The target is the regulatory protein BlaI from Roseburia, or possibly one domain of it, and the binder is an antibody Fv. Every structure and binding effect described here is computed, and none has been measured.

Target sequence: MKNIELSACEEMIMTIIWNNEAELDLAAVMTQTNERYHTAWKPQTVSTFLARAKKKGFLASYQKGRYSYYQPLVSKEEYRKMKLLALLTQFYDNDREAMKKDIMA

Starting design: VH: EVQLVESGGGLVQPGGSLRLSCAASGFTFSKSFMHWVRQAPGKGLEWVSAIGPFGDETYYADSVKGRFTISRDNSKNTLYLQMNSLRAEDTAVYYCARQLSYSSETGVLDTVWGQGTLVTVSS VL: DIQMTQSPSSLSASVGDRVTITCQASQDIIDELNWYQQKPGKAPKLLIYDATSLQTGVPSRFSGSGSGTDFTFTISSLQPEDIATYYCQQDLKYPYTFGQGTKVEIK

Structure prediction before any mutation:
């Protein structure tokens, strides 16, 4: 079975980007990630996770003035569906009714 | 089906110029990082250049920096390589490739390569 | 730049033999290493990504291992269709770099 495409840390920063209507630069991503998840990540740590998400095709950056801004290439909805299907395959042996029962409980 | 087709190769004299094209189909070109990779006859693979989905993020191998320009036209699903000041050592088959990345078309990490176009730089 | 040194440059083996190719990076690349197969006149084909992950549709006789600077590619039982040149490639940092290639032939 293939590994999940984003790491937990990469998912945290993508969640910040997906939940924000405005374009975010690195500083904004860092500040909001640290606030939401109660972390103390430094700019280099955030930059590393952004670069990994970019390389995996979930994110693109572009330059506006002196700052790099980030835009998702995969929607939150698409990623959510991918995660549900991975769980279904890995832990439920493709039994949709068993998974639905657990969710409804 | 997902496909990349290179064109524009040919014979050119040293100091000359060529423009390579790579036509993409079957995937969302505008969301993909794209690459050029070359292979001299009988030699190994050499990465040449990359471009981000928006066309403003570009990278080059030192051997081509200042002479080659990567670009893209997302309205035409086409990647380009402008090659200027060509040298004999630029002789190679040039491949375009989609970066190994998440593909919404397949739901997995995937890469796509064209079949290449030959550039010969000879006097 | 990160240099990739691949060994051996060529090898000959019999059908059914275990084949091992090594790749060494000049600096730590974690697990950001890919293995490609290339047959004459064809584009490279990805077999292994992130050092150990088998690409969809690739036979299970192909495997990869290693991390950091030292990586190994293995064909557990060589088949006639495996005649090709194999390349390792790092994609941690630009410029991306390839090993020199290993030509695999049948005795």
């Amino acid at each position: 079975m293939k590994n999940i495409e984003l790491s937990a840390c990469e998912e945290m920063i993508m969640t910040i980007i997906w939940n924000n209507e405005a374009e975010l630069d690195l500083a904004a991503v860092m500040t909001q990630t640290n606030e939401r998840y109660h972390t103390a990540w430094k700019p280099q740590t955030v930059s590393t996770f952004l670069a990994r998400a970019k390389k995996k095709g979930f994110l693109a950056s572009y330059q506006k003035g002196r700052y790099s801004y980030y835009q998702p290439l995969v929607s939150k909805e698409e990623y959510r569906k991918m995660k549900l299907l991975a769980l279904l395959t890995q832990f439920y042996d493709n039994d949709r009714e068993a998974m639905k029962k657990d969710i409804m409980a | 089906e997902v496909q990349l087709v290179e064109s524009g190769g040919g014979l050119v004299q040293p100091g000359g110029s060529l423009r390579l094209s790579c036509a993409a189909s079957g995937f969302t070109f505008s969301k993909s990082f794209m690459h050029w990779v070359r292979q001299a006859p009988g030699k190994g693979l050499e990465w040449v250049s990359a471009i981000g989905p928006f066309g403003d993020e570009t990278y080059y191998a030192d051997s081509v920096k200042g002479r080659f320009t990567i670009s893209r036209d997302n309205s035409k699903n086409t990647l380009y390589l402008q090659m200027n000041s060509l040298r004999a050592e630029d002789t190679a088959v040039y491949y375009c490739a989609r970066q190994l990345s998440y593909s919404s078309e397949t739901g997995v990490l995937d890469t796509v390569w064209g079949q290449g176009t030959l550039v010969t730089v000879s006097s | 730049d990160i240099q990739m040194t691949q060994s051996p440059s060529s090898l000959s083996a019999s059908v059914g033999d275990r084949v091992t190719i090594t790749c060494q990076a000049s600096q730590d690349i974690i697990d950001e290493l890919n293995w490609y197969q290339q047959k004459p006149g064809k584009a490279p084909k990805l077999l292994i990504y992130d050092a150990t992950s088998l690409q969809t549709g690739v036979p299970s006789r192909f495997s990869g291992s290693g991390s950091g600077t030292d990586f190994t590619f293995t064909i557990s039982s060589l088949q006639p269709e495996d005649i090709a040149t194999y390349y390792c490639q790092q994609d941690l940092k630009y410029p991306y770099t390839f090993g020199q290639g290993t030509k695999v032939e049948i005795k």

The site combines helical residues (R52, K54, K55, K56, E78, M82), strand residues (A60, S61, Q71) and loop residues (K2, N3, I4, G57, F58, L73, V74). Numbering runs sequentially along each chain and follows no antibody scheme. Binder residues are labelled heavy or light, and all others belong to the target. Each candidate is compared with the parent sequence, the best design up to that point.

The first candidate is heavy E57H, in CDR-H2, where the glutamate forms a salt bridge with K54 and a hydrogen bond with S61. It is predicted to bind worse. No reliable pose emerges, but a mostly neutral histidine is probably a poor substitute for a negative charge beside a lysine.

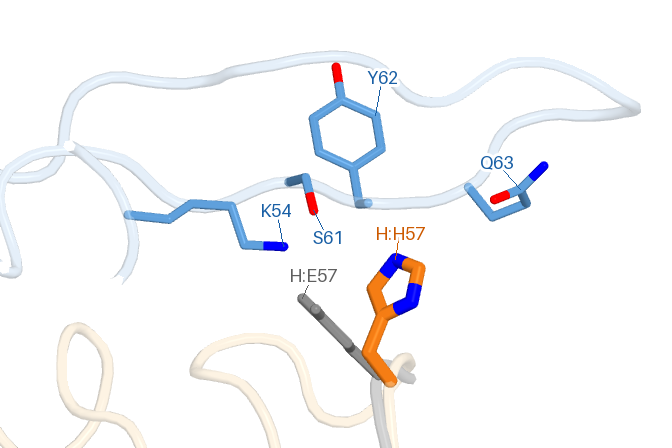
Heavy E57H is overlaid on the parent's pose near K54, S61, Y62 and Q63, with the old side chain in gray, the new one in orange and target residues in blue. Here and below, any dashes link polar atoms that lie close in one sampled model; the discussion ignores those that don't recur across predictions.

Heavy E57T/S101L/L109Y changes the same glutamate along with two CDR-H3 residues. Heavy S101 grazes K55, K56 and G57, and heavy L109 packs against E5. The combination is predicted to destabilize the complex greatly, and its placement is uncertain. Loss of the salt bridge and crowding by larger side chains are both plausible causes, but they cannot be separated.

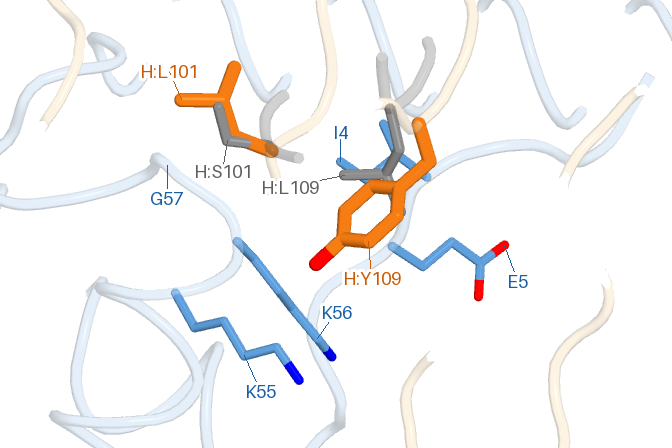
Heavy L109Y and S101L are shown with I4, E5, K55, K56 and G57.

The next candidate pairs heavy Y102A/L109V with light L92M. Heavy Y102, in CDR-H3, packs against F58, V74, E78 and M82, hydrogen bonds to E78 and makes a backbone-to-backbone hydrogen bond with K56. Heavy L109 rests on E5, and light L92, in CDR-L3, only brushes K55. Predicted binding is worse, with no dependable pose. Removing the aromatic ring from a largely hydrophobic patch is a likely contributor, although the other mutations may share the cost.

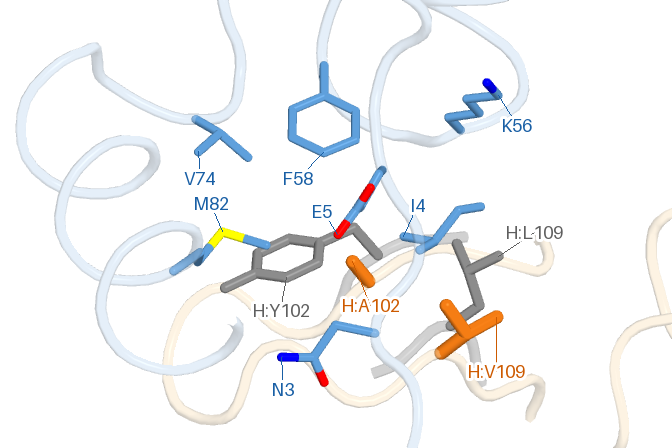
Heavy Y102A and L109V are shown with N3, I4, E5, K56, F58, V74 and M82.

Heavy F33Q replaces a CDR-H1 phenylalanine that packs against K54. This mutation is predicted to stabilize the complex, and the candidate becomes the parent sequence. The glutamine makes no persistent contact with the target, so new contacts do not explain the gain. A smaller, polar neighbor may simply suit the charged lysine better.

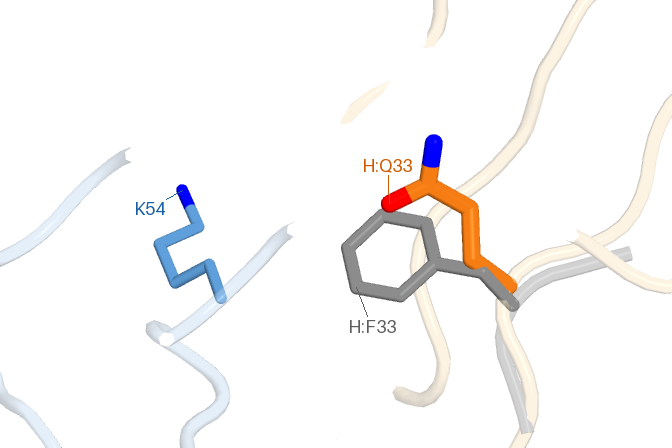
Heavy F33Q is shown beside K54.

In CDR-H3, heavy S104H enlarges a serine that lies just within reach of E78. Predicted binding is essentially unchanged, and the parent sequence is retained. The histidine packs against V74 and E78 and hydrogen bonds to E78, but these added contacts bring no clear benefit here.

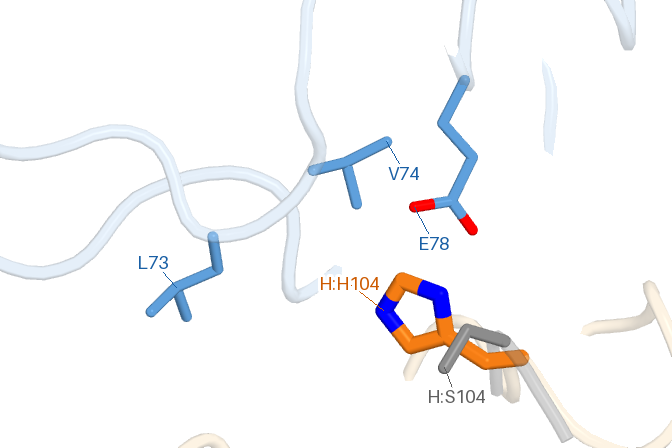
Heavy S104H is shown with L73, V74 and E78.

Light D91Q alters a CDR-L3 aspartate that packs against K55, forms a salt bridge with it and also hydrogen bonds to it through the backbone. The candidate is predicted to bind much worse. Its pose is unresolved, but glutamine cannot balance the lysine's charge, which probably accounts for the loss.

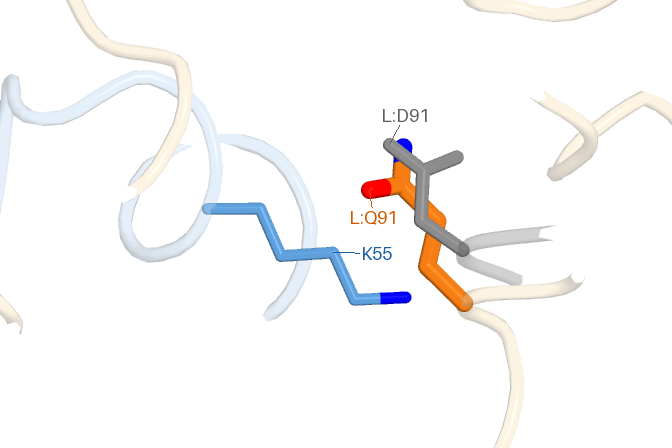
Light D91Q is shown beside K55.

K55 also forms a salt bridge with light E32 in CDR-L1, and the next mutation is light E32Q. It is predicted to destabilize the complex. The glutamine still hydrogen bonds to K55, presumably a weaker interaction than the charged pair. Elsewhere, heavy E57 takes over packing against S61 from heavy F54, and heavy L109 gains contact with K56.

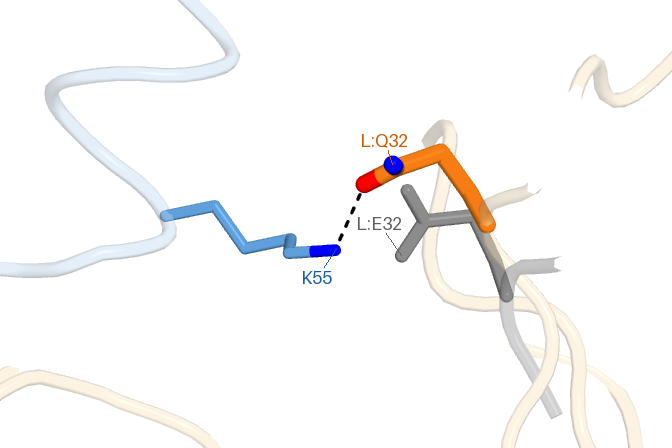
Light E32Q is shown beside K55.

Light D91L puts a hydrophobic side chain in place of the aspartate paired with K55. A large destabilization is predicted, and the model cannot place the binder with confidence. Leucine has roughly the shape of aspartate, which suggests that shape alone is not enough at this position.

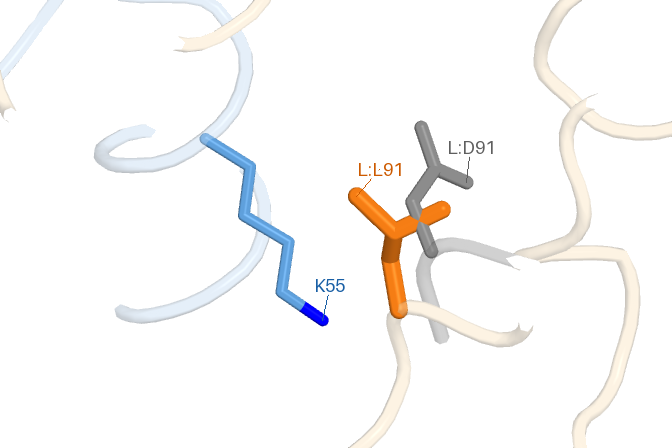
Light D91L is shown beside K55.

Heavy E57Q/Y102S/S104R changes the glutamate that binds K54 and S61, the tyrosine that lies on F58, V74 and M82 and bonds to K56 and E78, and the serine at the edge of E78. This candidate is predicted to bind far worse and has no trustworthy pose. Losing a salt bridge and an aromatic contact together could explain the result, and the effect of the arginine cannot be judged separately.

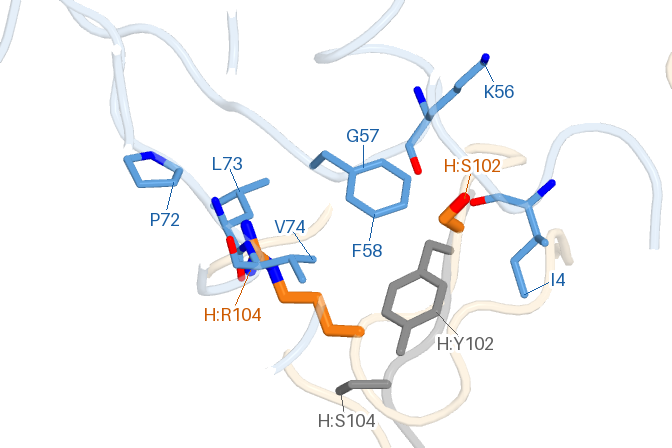
Heavy Y102S and S104R are overlaid on the parent's pose near K56, G57, F58, L73 and V74.

Another candidate combines heavy Q99F with light I30D/E32Q. Heavy Q99, in CDR-H3, makes only glancing contact with K55, as light I30, in CDR-L1, does with R52, while light E32 forms its salt bridge with K55. The set is predicted to bind better, and all three mutations join heavy F33Q in the parent sequence.

Light D30 now forms a salt bridge with R52, and light Q32 packs against R52 while hydrogen bonding to K55. Heavy F99 has no lasting target contact. Elsewhere, heavy Y102 gains packing against E78, heavy K31 stops packing against L73, and heavy D56 loses its hydrogen bond to the Q63 backbone. Since light E32Q alone is unfavorable, moving the negative charge toward R52 is a plausible explanation, but no candidate isolates light I30D or heavy Q99F.

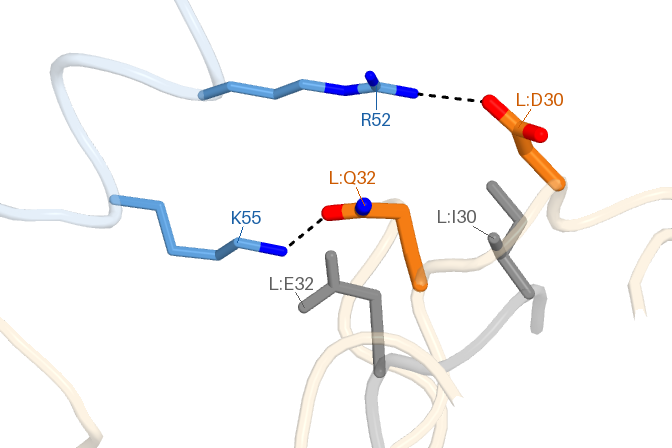
Light E32Q and I30D are shown with R52 and K55.

Heavy L100Y/Y102E is then tested together with light Q55M. Heavy L100, in CDR-H3, skims N3, K55 and K56, heavy Y102 covers the patch around F58 and V74, and light Q55, in CDR-L2, hydrogen bonds to N3. The mutations are predicted to destabilize the complex severely, leaving the binding mode undefined. A glutamate would be poorly suited to a hydrophobic patch bordered by E78, and methionine gives up the polar group that binds N3, though neither effect is tested alone.

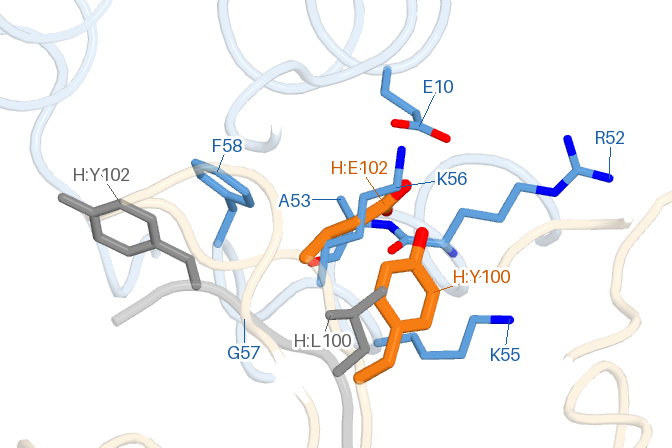
Heavy Y102E and L100Y are overlaid on the parent's pose near R52, K55, K56, G57 and F58.

Light D91Q is applied to the current parent sequence, in which the aspartate keeps its salt bridge, packing and backbone hydrogen bond with K55. The candidate is predicted to bind worse. Glutamine preserves the packing and the backbone bond but not the salt bridge, which points to charge as the missing feature.

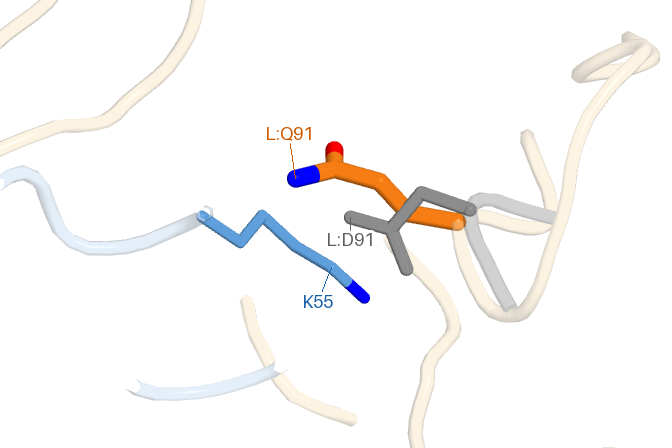
Light D91Q is shown with K55.

Heavy E57L swaps the glutamate that binds K54 and S61 for a hydrophobic residue. Much worse binding is predicted. The binder adopts a different pose, with the leucine against Y62 and Q71. Together with the histidine result, this suggests that the glutamate helps hold the Fv in its orientation.

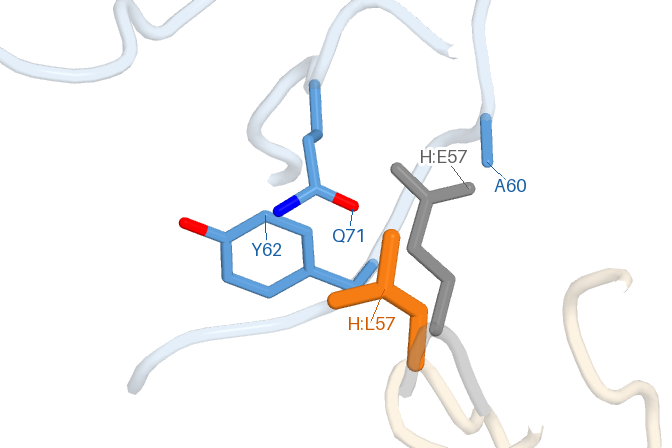
Heavy E57L is shown with A60, Y62 and Q71, with the parent binder overlaid on the new pose.

Nearby in CDR-H2, heavy F54N replaces a ring that packs against A60 and Y62. The mutation is predicted to destabilize the complex. Asparagine makes only marginal contact with S61 and is probably too small and polar to cover this surface.

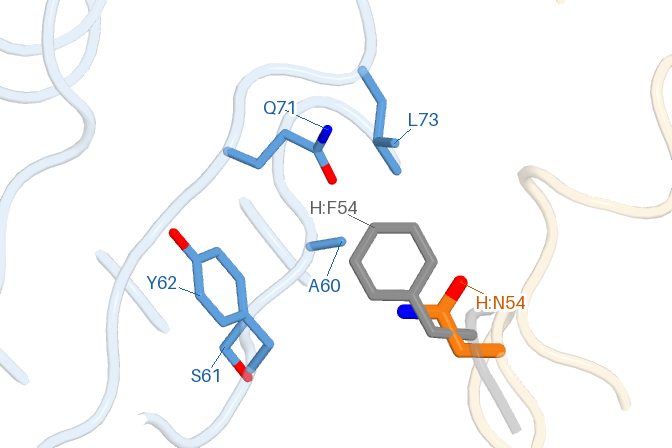
Heavy F54N is shown with A60, S61, Y62, Q71 and L73.

Heavy S104H is next introduced into the current parent sequence, where the serine still hardly reaches E78. Here it is predicted to stabilize the complex, and it is carried forward. The histidine packs against V74 and hydrogen bonds to E78, and light T56 in CDR-L2 gains a hydrogen bond to N3. The histidine's contacts resemble those it makes in the earlier background, so they do not by themselves explain the different outcome.

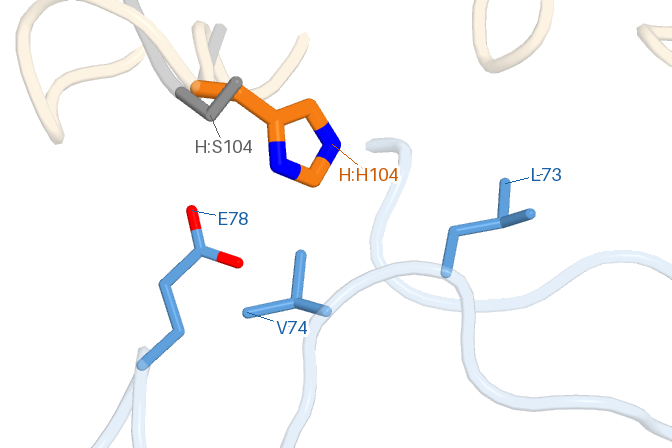
Heavy S104H is shown beside L73, V74 and E78.

Heavy Y102F removes the hydroxyl from a tyrosine that packs against F58, V74 and E78 and hydrogen bonds to E78 and the K56 backbone. The candidate is predicted to bind about as well as the parent sequence, which is kept. Phenylalanine retains the backbone bond to K56 and packs against F58, V74 and M82. The bond to E78 disappears, as does a backbone hydrogen bond from heavy L109 to N3. The ring therefore seems to matter more than the hydroxyl.

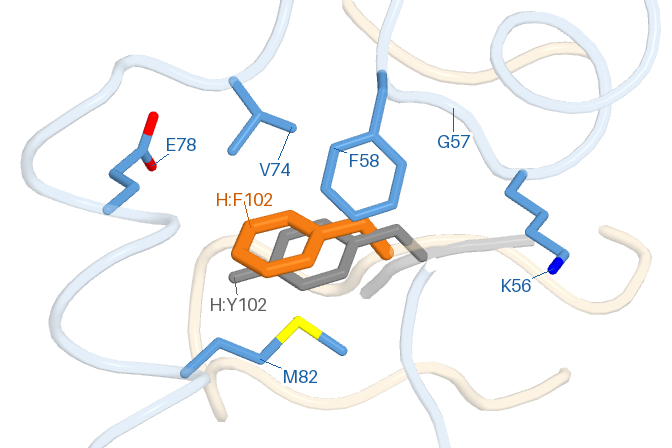
Heavy Y102F is shown with K56, G57, F58, V74, E78 and M82.

The best design overall carries heavy F33Q/Q99F/S104H and light I30D/E32Q. It is predicted to bind far better than the starting design, with moderate confidence in the modelled interface.

Final design: VH: EVQLVESGGGLVQPGGSLRLSCAASGFTFSKSQMHWVRQAPGKGLEWVSAIGPFGDETYYADSVKGRFTISRDNSKNTLYLQMNSLRAEDTAVYYCARFLSYSHETGVLDTVWGQGTLVTVSS VL: DIQMTQSPSSLSASVGDRVTITCQASQDIDDQLNWYQQKPGKAPKLLIYDATSLQTGVPSRFSGSGSGTDFTFTISSLQPEDIATYYCQQDLKYPYTFGQGTKVEIK

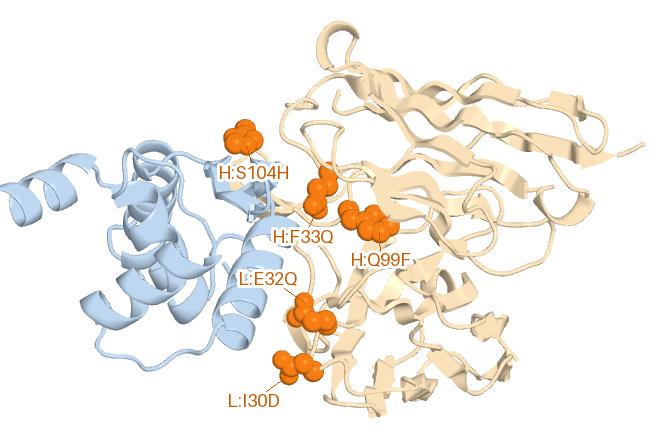
The whole final complex is shown with the target in pale blue, the binder in pale orange and the side chains that differ from the start as orange spheres.

The predictions favor a binder that meets this target's basic residues with well-placed acidic side chains. The clearest cases are glutamate at heavy 57, facing K54 and S61, and aspartate at light 91, facing K55. Aspartate at light 30 and glutamine at light 32 extend this network to R52, although their support comes only from a combined change that includes heavy Q99F.

Aromatic side chains are favored at heavy 54, over A60, and at heavy 102, where tyrosine or phenylalanine covers F58 and V74. Histidine at heavy 104 adds contact with V74 and E78, with a predicted benefit that depends on the background, and glutamine is preferred to phenylalanine at heavy 33. Heavy V108 and L109 and light Y49, Q55 and T56 complete the modelled interface along K2, N3 and I4, but none is tested alone.

The predictions argue against removing the charge at heavy 57 or light 91, neutralizing light 32 on its own, or placing a small polar residue at heavy 54. They also disfavor losing the ring at heavy 102, although that evidence comes entirely from combined mutations.